# Editing a nanobody against a peptidase A2 domain

The target is a peptidase A2 domain-containing protein from Chloroflexota: MTAIYTFNYDTSYNPSIPSVDLEIGPALGEMAMELKAVVDSGADASLVPIHYLQQLGARRSRKAWMRGTTGERVLVDLYAVAIRIGPYQQGLLDVVGTTIDDEVIIGRDVLNHLTVTLNGPASVVELLA

The binder is a nanobody that starts as: EVQLVESGGGLVQPGGSLRLSCAASGRTFSIRGNGWFRQAPGKGRELVASIIVKNGITYYPDSVEGRFTISRDNAKRMVYLQMNSLRAEDTAVYYCAALARLSGTEREFYWGQGTQVTVSS

Co-folded model of the target and the binder:
Amino acid sequence: MTAIYTFNYDTSYNPSIPSVDLEIGPALGEMAMELKAVVDSGADASLVPIHYLQQLGARRSRKAWMRGTTGERVLVDLYAVAIRIGPYQQGLLDVVGTTIDDEVIIGRDVLNHLTVTLNGPASVVELLA
Amino acid sequence: EVQLVESGGGLVQPGGSLRLSCAASGRTFSIRGNGWFRQAPGKGRELVASIIVKNGITYYPDSVEGRFTISRDNAKRMVYLQMNSLRAEDTAVYYCAALARLSGTEREFYWGQGTQVTVSS
Repeated sequence: MTAIYTFNYDTSYNPSIPSVDLEIGPALGEMAMELKAVVDSGADASLVPIHYLQQLGARRSRKAWMRGTTGERVLVDLYAVAIRIGPYQQGLLDVVGTTIDDEVIIGRDVLNHLTVTLNGPASVVELLA
Repeated sequence: EVQLVESGGGLVQPGGSLRLSCAASGRTFSIRGNGWFRQAPGKGRELVASIIVKNGITYYPDSVEGRFTISRDNAKRMVYLQMNSLRAEDTAVYYCAALARLSGTEREFYWGQGTQVTVSS
């Protein structure tokens, strides 16, 4: 029997944006905070503002290059975290630490492990467990 | 679109100070955050300061913490970088950056053309 977990769209955006409640903690540690995260199937990687990662004590795992809009490359830091979204847990995930924005993004590195329905008429994201 | 123009670079002695300015124009209401990056010859761009518009949270890497300060003036559409106690290793081209979320597009980074800072005796 499959359980359905639901999360409301974030109405602070216009139009409202698909969003989930993300629990996050340092890798190998306990979940330490809950964040609202945008569901973005267009993103290769999940993004978390560094100030949350510093609060968690998350360890920098490695550096990586990201391509900018005009083709320039920017060096970014990856941080090792653990996450939970509803019934789904992932004990080790490398997220991109971002510095210029407060947006938390869940990308395909996580979404590809989930069955996700964007129920626009109900303005909810539905996850199957 | 967003356009960014830096100014305030130049030659300064070690231990000196400079203030960089970045003027923003265009759809500035879409800006979610600002940053200053620097690029020394043969290296990639590295962040030296950032500020989030929503909550004013700033970030500085260890190499500049305590010496550099980013600030915004929303009314003037300006972003500043105050650089104190400058060292030779701070020599680089400094770029102002803005992150925006525009209609019909994903998150977009915008860059100025850069301003040279040289710290030398």

The site centres on a target loop where Thr99 and Ile100 lead into the acidic run Asp101, Asp102 and Glu103. Nearby lies a helix bearing Ile50, His51, Tyr52 and Gln54. The nanobody meets this surface with its three binding loops, CDR1 to CDR3, and part of its framework. Numbering is sequential along each chain and follows no antibody scheme.

All structures and outcomes here are computed, and none has been tested by experiment. Each variant is compared with the template, the best design up to that point.

## 1. What comes of glutamine in place of both Ser50 and Arg107?

Predicted binding is much weaker, and the starting design remains the template. There, Ser50 in CDR2 hydrogen-bonds to the backbone of target Thr99, while Arg107 in CDR3 forms salt bridges with target Asp101 and Glu103. The variant cannot be placed reliably, but crowding at 50 and lost charge at 107 are both plausible causes.

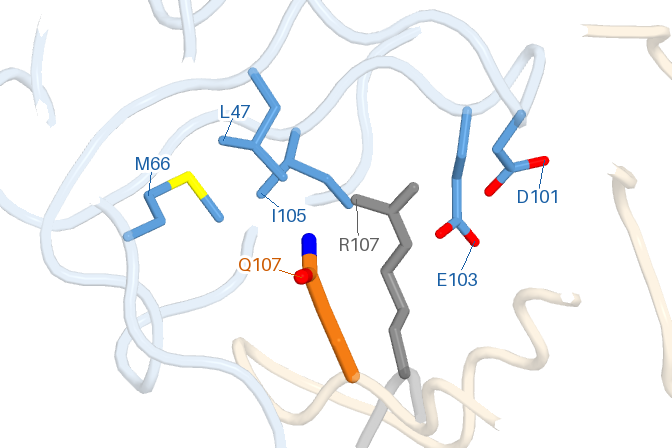
Glutamine (orange) in place of Arg107 (gray), overlaid on the earlier pose, with target residues including Asp101 and Glu103 in blue. The close-ups each come from a single predicted structure, whose polar contacts are dashed; the description keeps to bonds found in a majority of the models.

## 2. What about leucine in place of Asn34 and tryptophan in place of Tyr59?

The pair is predicted to impair binding severely and is dropped. Position 34 in CDR1 only grazes target Ile100 with either side chain, and tryptophan in CDR2 rests against target Ile50 and Thr99 as tyrosine does. These contacts leave the loss unexplained.

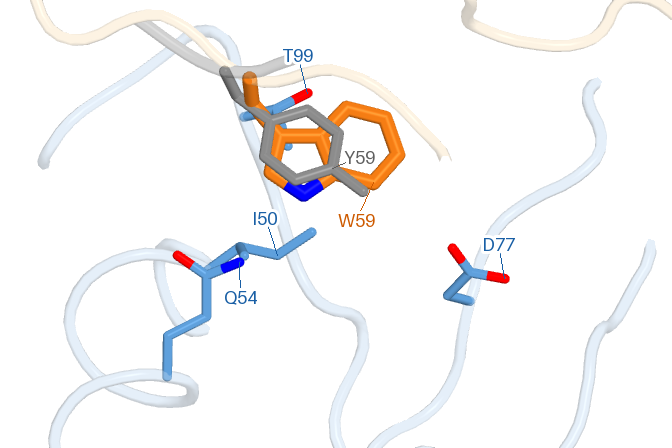
Tryptophan in place of Tyr59, with target Ile50, Gln54 and Thr99.

## 3. How do alanine in place of Val53 and valine in place of Phe109 fare?

Predicted binding is weaker, so the template stands. Position 53 in CDR2 has no lasting target contact either way. Phe109 in CDR3 lies against target Ile100 and hydrogen-bonds through its backbone to target Thr69, whereas valine merely brushes Thr69. Losing the ring's hydrophobic cover of Ile100 may be the cost.

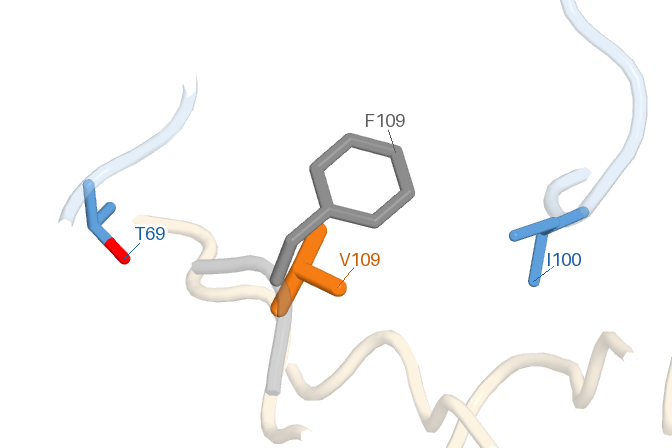
Valine in place of Phe109, with target Thr69 and Ile100.

## 4. What happens with asparagine in place of both Gly33 and Tyr59?

These edits are predicted to diminish binding sharply, and neither is kept. In the template, Gly33 in CDR1 sits at the edge of target Ile100, and Tyr59 covers target Ile50 and Thr99. No dependable pose emerges, although asparagine might be too bulky at 33 or too small and polar at 59.

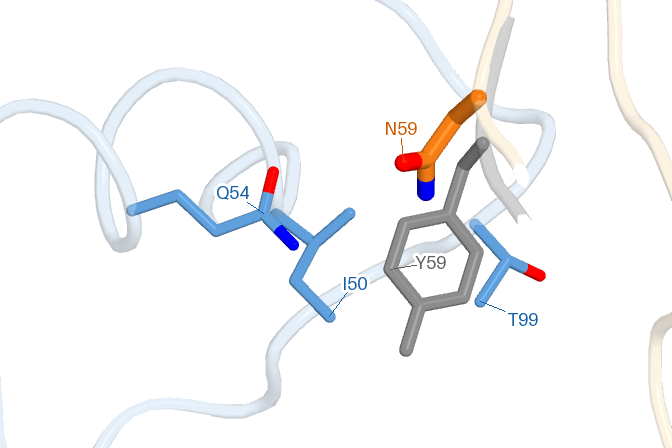
Asparagine in place of Tyr59, with target Ile50, Gln54 and Thr99.

## 5. What does serine do in place of both Asn34 and Glu106?

Predicted binding is stronger, and this variant becomes the template. Position 34 still just skims target Ile100. Glu106 in CDR3 holds a negative charge near target Asp40, while serine is neutral and makes no regular contact. Relief of that repulsion is a likely contributor, and binder Arg101 now also leans against target Glu103.

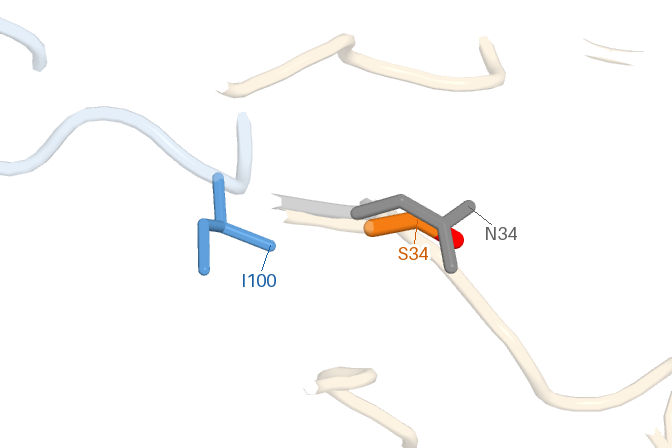
Serine in place of Asn34, with target Ile100.

## 6. What follows from serine in place of Phe29 and tyrosine in place of Phe109?

Predicted binding is essentially unchanged, and the template stays. Position 29 in CDR1 has no stable contact before or after. Tyr109 lacks the backbone hydrogen bond to target Thr69 but keeps a ring against target Ile100, which suggests that the ring matters more.

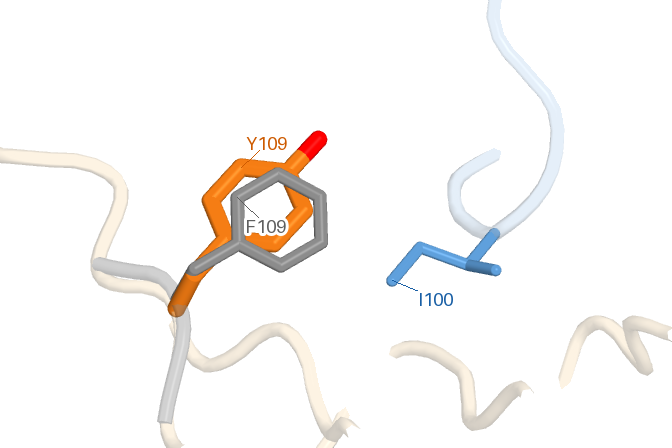
Tyrosine in place of Phe109, with target Ile100.

## 7. How about lysine in place of Arg32 and methionine in place of Ile52?

Predicted binding is far weaker, and both edits are discarded. Arg32 in CDR1 forms a salt bridge with target Asp101, which the shorter lysine hardly reaches, so matching the charge may not be enough. Methionine in CDR2 keeps isoleucine's contacts with target Asp101 and Asp102 and adds His51, but binder Ser50 loses contact with target Ile100.

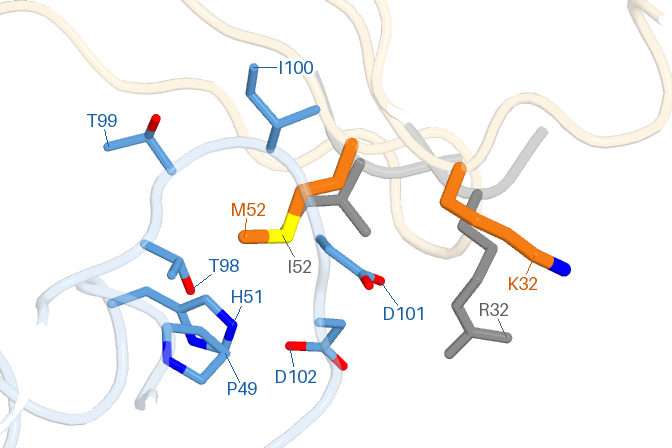
Methionine in place of Ile52 and lysine in place of Arg32, with target His51, Ile100, Asp101 and Asp102.

## 8. What comes of serine in place of Gly33 and leucine in place of Ile57?

The pair is predicted to boost binding greatly, giving a new template. Where glycine offers almost nothing, Ser33 nestles against target Ile100 and Asp101 and hydrogen-bonds to the latter's backbone. Leu57 in CDR2 extends isoleucine's contact with target His51 to Tyr52.

The pose shifts too. Binder Ser50 gains a hydrogen bond to target His51, and binder Arg32 gives up target Asp101 and meets Asp102. A closer fit to both loop and helix probably explains the gain, though the edits' shares cannot be separated.

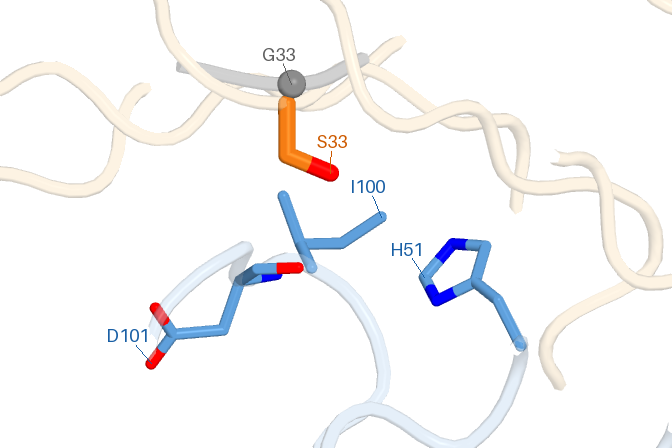
Serine in place of Gly33, with the old binder overlaid on the new pose, beside target His51, Ile100 and Asp101.

## 9. What happens with alanine in place of Ile52 and aspartate in place of Gly104?

Predicted binding is much weaker, so the template holds. Ile52 spans target His51, Tyr52 and Asp102, while alanine reaches only His51, and binder Ser50 loses its bond to that histidine. Asp104 in CDR3 meets target Asn14 but adds negative charge facing an acidic site. Reduced packing and repulsion could both contribute.

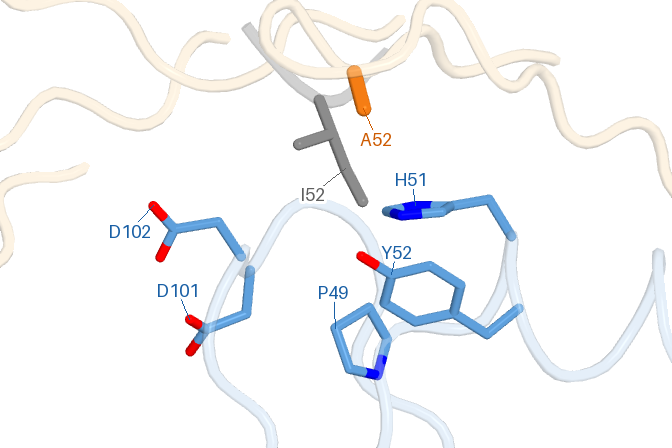
Alanine in place of Ile52, with target His51, Tyr52 and Asp102.

## 10. What about valine in place of Leu57 and tyrosine in place of Arg107?

Together they are predicted to impair binding heavily and are set aside. The model finds no trustworthy arrangement. Valine may be too short to cover target His51 and Tyr52 as leucine does, and tyrosine cannot replace arginine's salt bridges to target Asp101 and Glu103.

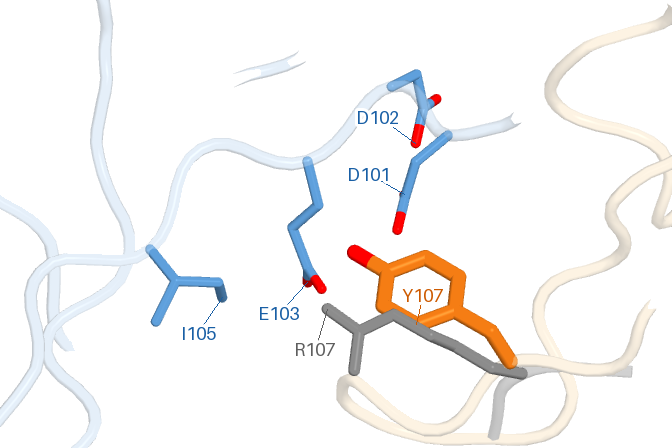
Tyrosine in place of Arg107, overlaid on the earlier pose, with target Asp101, Asp102 and Glu103.

## 11. How does asparagine fare in place of both Ser50 and Arg101?

Predicted binding is far weaker, and the template is retained. There, Ser50 links target His51 to the Thr99 backbone, and Arg101 in CDR3 pairs with target Asp101, Asp102 and Glu103. The variant's placement is uncertain, but asparagine is larger than serine and lacks arginine's reach and charge, so either edit could be responsible.

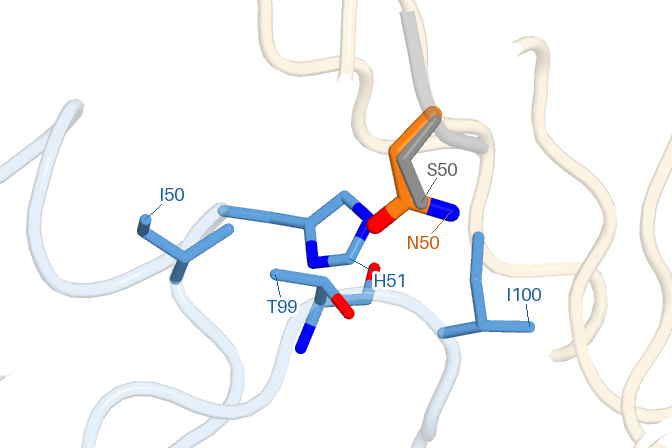
Asparagine in place of Ser50, overlaid on the earlier pose, with target His51, Thr99 and Ile100.

## 12. What follows from histidine in place of Thr105 and tyrosine in place of Phe109?

The edits are predicted to improve binding, and both enter the template. Thr105 in CDR3 has no consistent partner, whereas histidine lies against target Ile17 and hydrogen-bonds to target Glu103. Tyr109 keeps the contact with target Ile100 and adds a hydrogen bond to its backbone. Variant 6 also carries Tyr109 without a gain, hinting at a role for histidine, but its pose and companion edit differ.

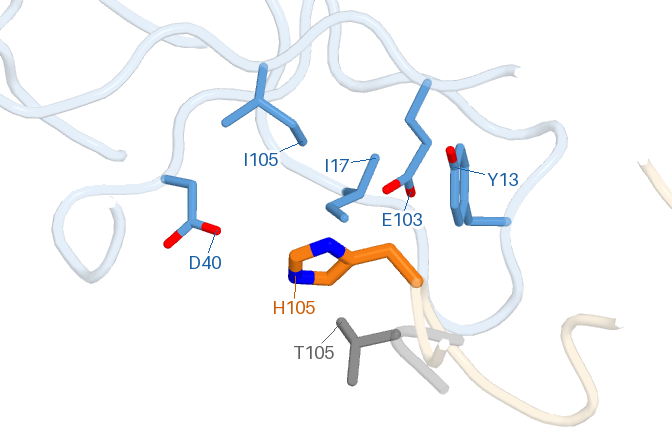
Histidine in place of Thr105, with target Tyr13, Ile17 and Glu103.

## 13. What comes of glycine in place of Ser33 and tyrosine in place of Arg101?

They are predicted to diminish binding greatly, and the template stays. Glycine forfeits serine's bond to the backbone of target Asp101. Tyrosine hydrogen-bonds to target Glu103 but forms no salt bridges. The pose moves and binder Ser50 leaves target His51, so the new bond appears to be poor compensation.

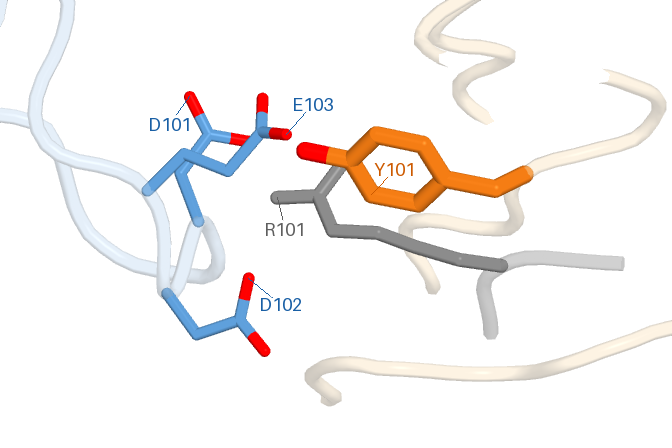
Tyrosine in place of Arg101, with target Asp101, Asp102 and Glu103.

## 14. How about phenylalanine in place of His105 and histidine in place of Arg107?

Predicted binding is weaker, and neither edit is carried forward. Both positions lose their hold on the target, including their bonds to its Glu103. Phenylalanine cannot donate a side-chain hydrogen bond, and histidine is shorter than arginine and mostly uncharged, which probably suits the acidic loop less well.

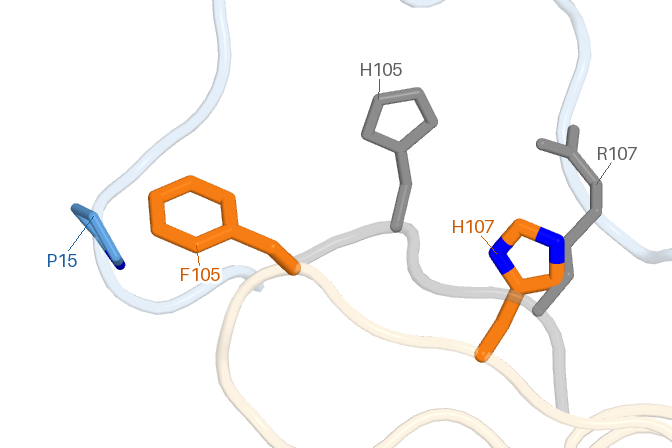
Phenylalanine in place of His105 and histidine in place of Arg107, with the old binder overlaid on the new pose, near target Pro15.

## 15. What happens with glutamate in place of Gly35 and methionine in place of Arg101?

Predicted binding is much weaker, leaving the template as it is. The complex cannot be modelled with confidence. Gly35 in CDR1 lightly touches target Ile100, where glutamate might bury a charge, and methionine offers length without the positive charge that pairs with the target's acidic run.

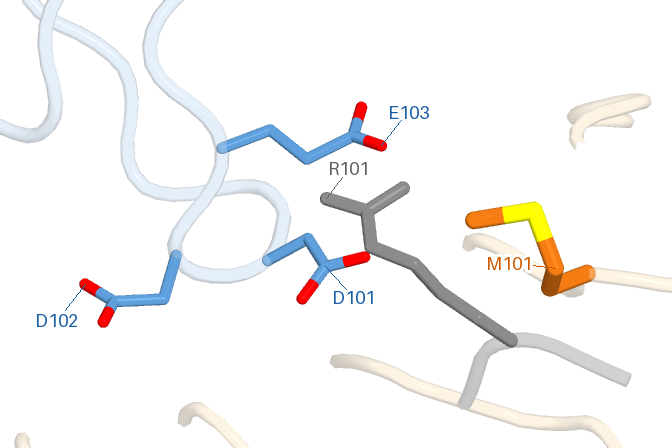
Methionine in place of Arg101, with target Asp101, Asp102 and Glu103.

## 16. How do threonine in place of Ser50 and phenylalanine in place of Tyr59 fare?

The pair is predicted to impair binding severely and is not adopted. Phenylalanine keeps tyrosine's contacts with target Ile50, His51 and Gln54. Threonine still bonds to the backbone of target Thr99 but loses His51, and binder Ser33 switches its bond from target Asp101 to Ile100. An extra methyl group may disturb this network, though tyrosine's missing hydroxyl could also matter.

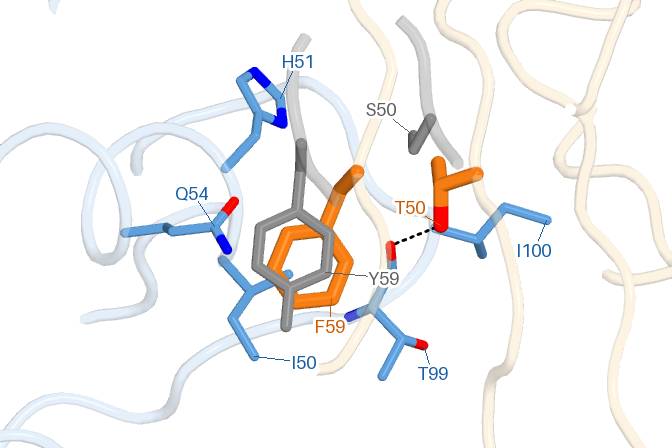
Phenylalanine in place of Tyr59 and threonine in place of Ser50, with target Ile50, His51, Gln54 and Thr99.

## What this target wants

The best design is variant 12, which carries Ser33, Ser34, Leu57, His105, Ser106 and Tyr109. Its modelled interface is confident, and its predicted binding is far stronger than that of the starting design.

Its sequence is: EVQLVESGGGLVQPGGSLRLSCAASGRTFSIRSSGWFRQAPGKGRELVASIIVKNGLTYYPDSVEGRFTISRDNAKRMVYLQMNSLRAEDTAVYYCAALARLSGHSREYYWGQGTQVTVSS

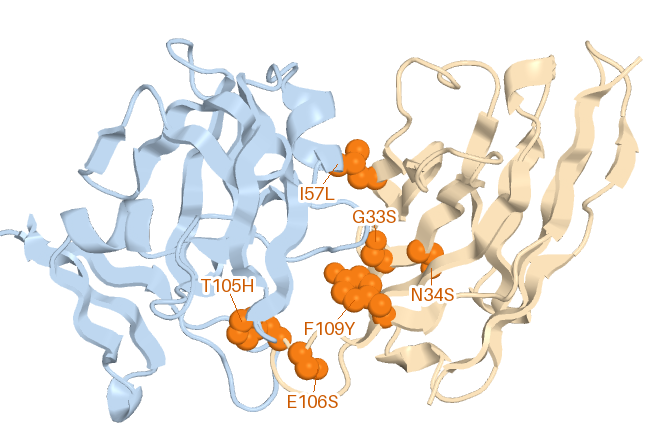
The final complex, with the target pale blue, the binder pale orange and side chains that differ from the start as orange spheres.

Since every variant combines two edits, lessons about single positions remain inferences. Facing the target's Asp101, Asp102 and Glu103, the predictions favor long, positive side chains, namely arginine at binder positions 32, 101 and 107, with a hydrogen-bonding histidine at 105. They favor small serines at 33 and 50, bonded to the target loop's backbone, and an aromatic ring at 109 against target Ile100. Along the target's helix, they favor the packing of binder Ile52, Leu57 and Tyr59.

The predictions argue against replacing those arginines, enlarging Ser50, shortening the hydrophobic side chains at 52, 57 or 109, and placing acidic residues at binder positions 35, 104 or 106.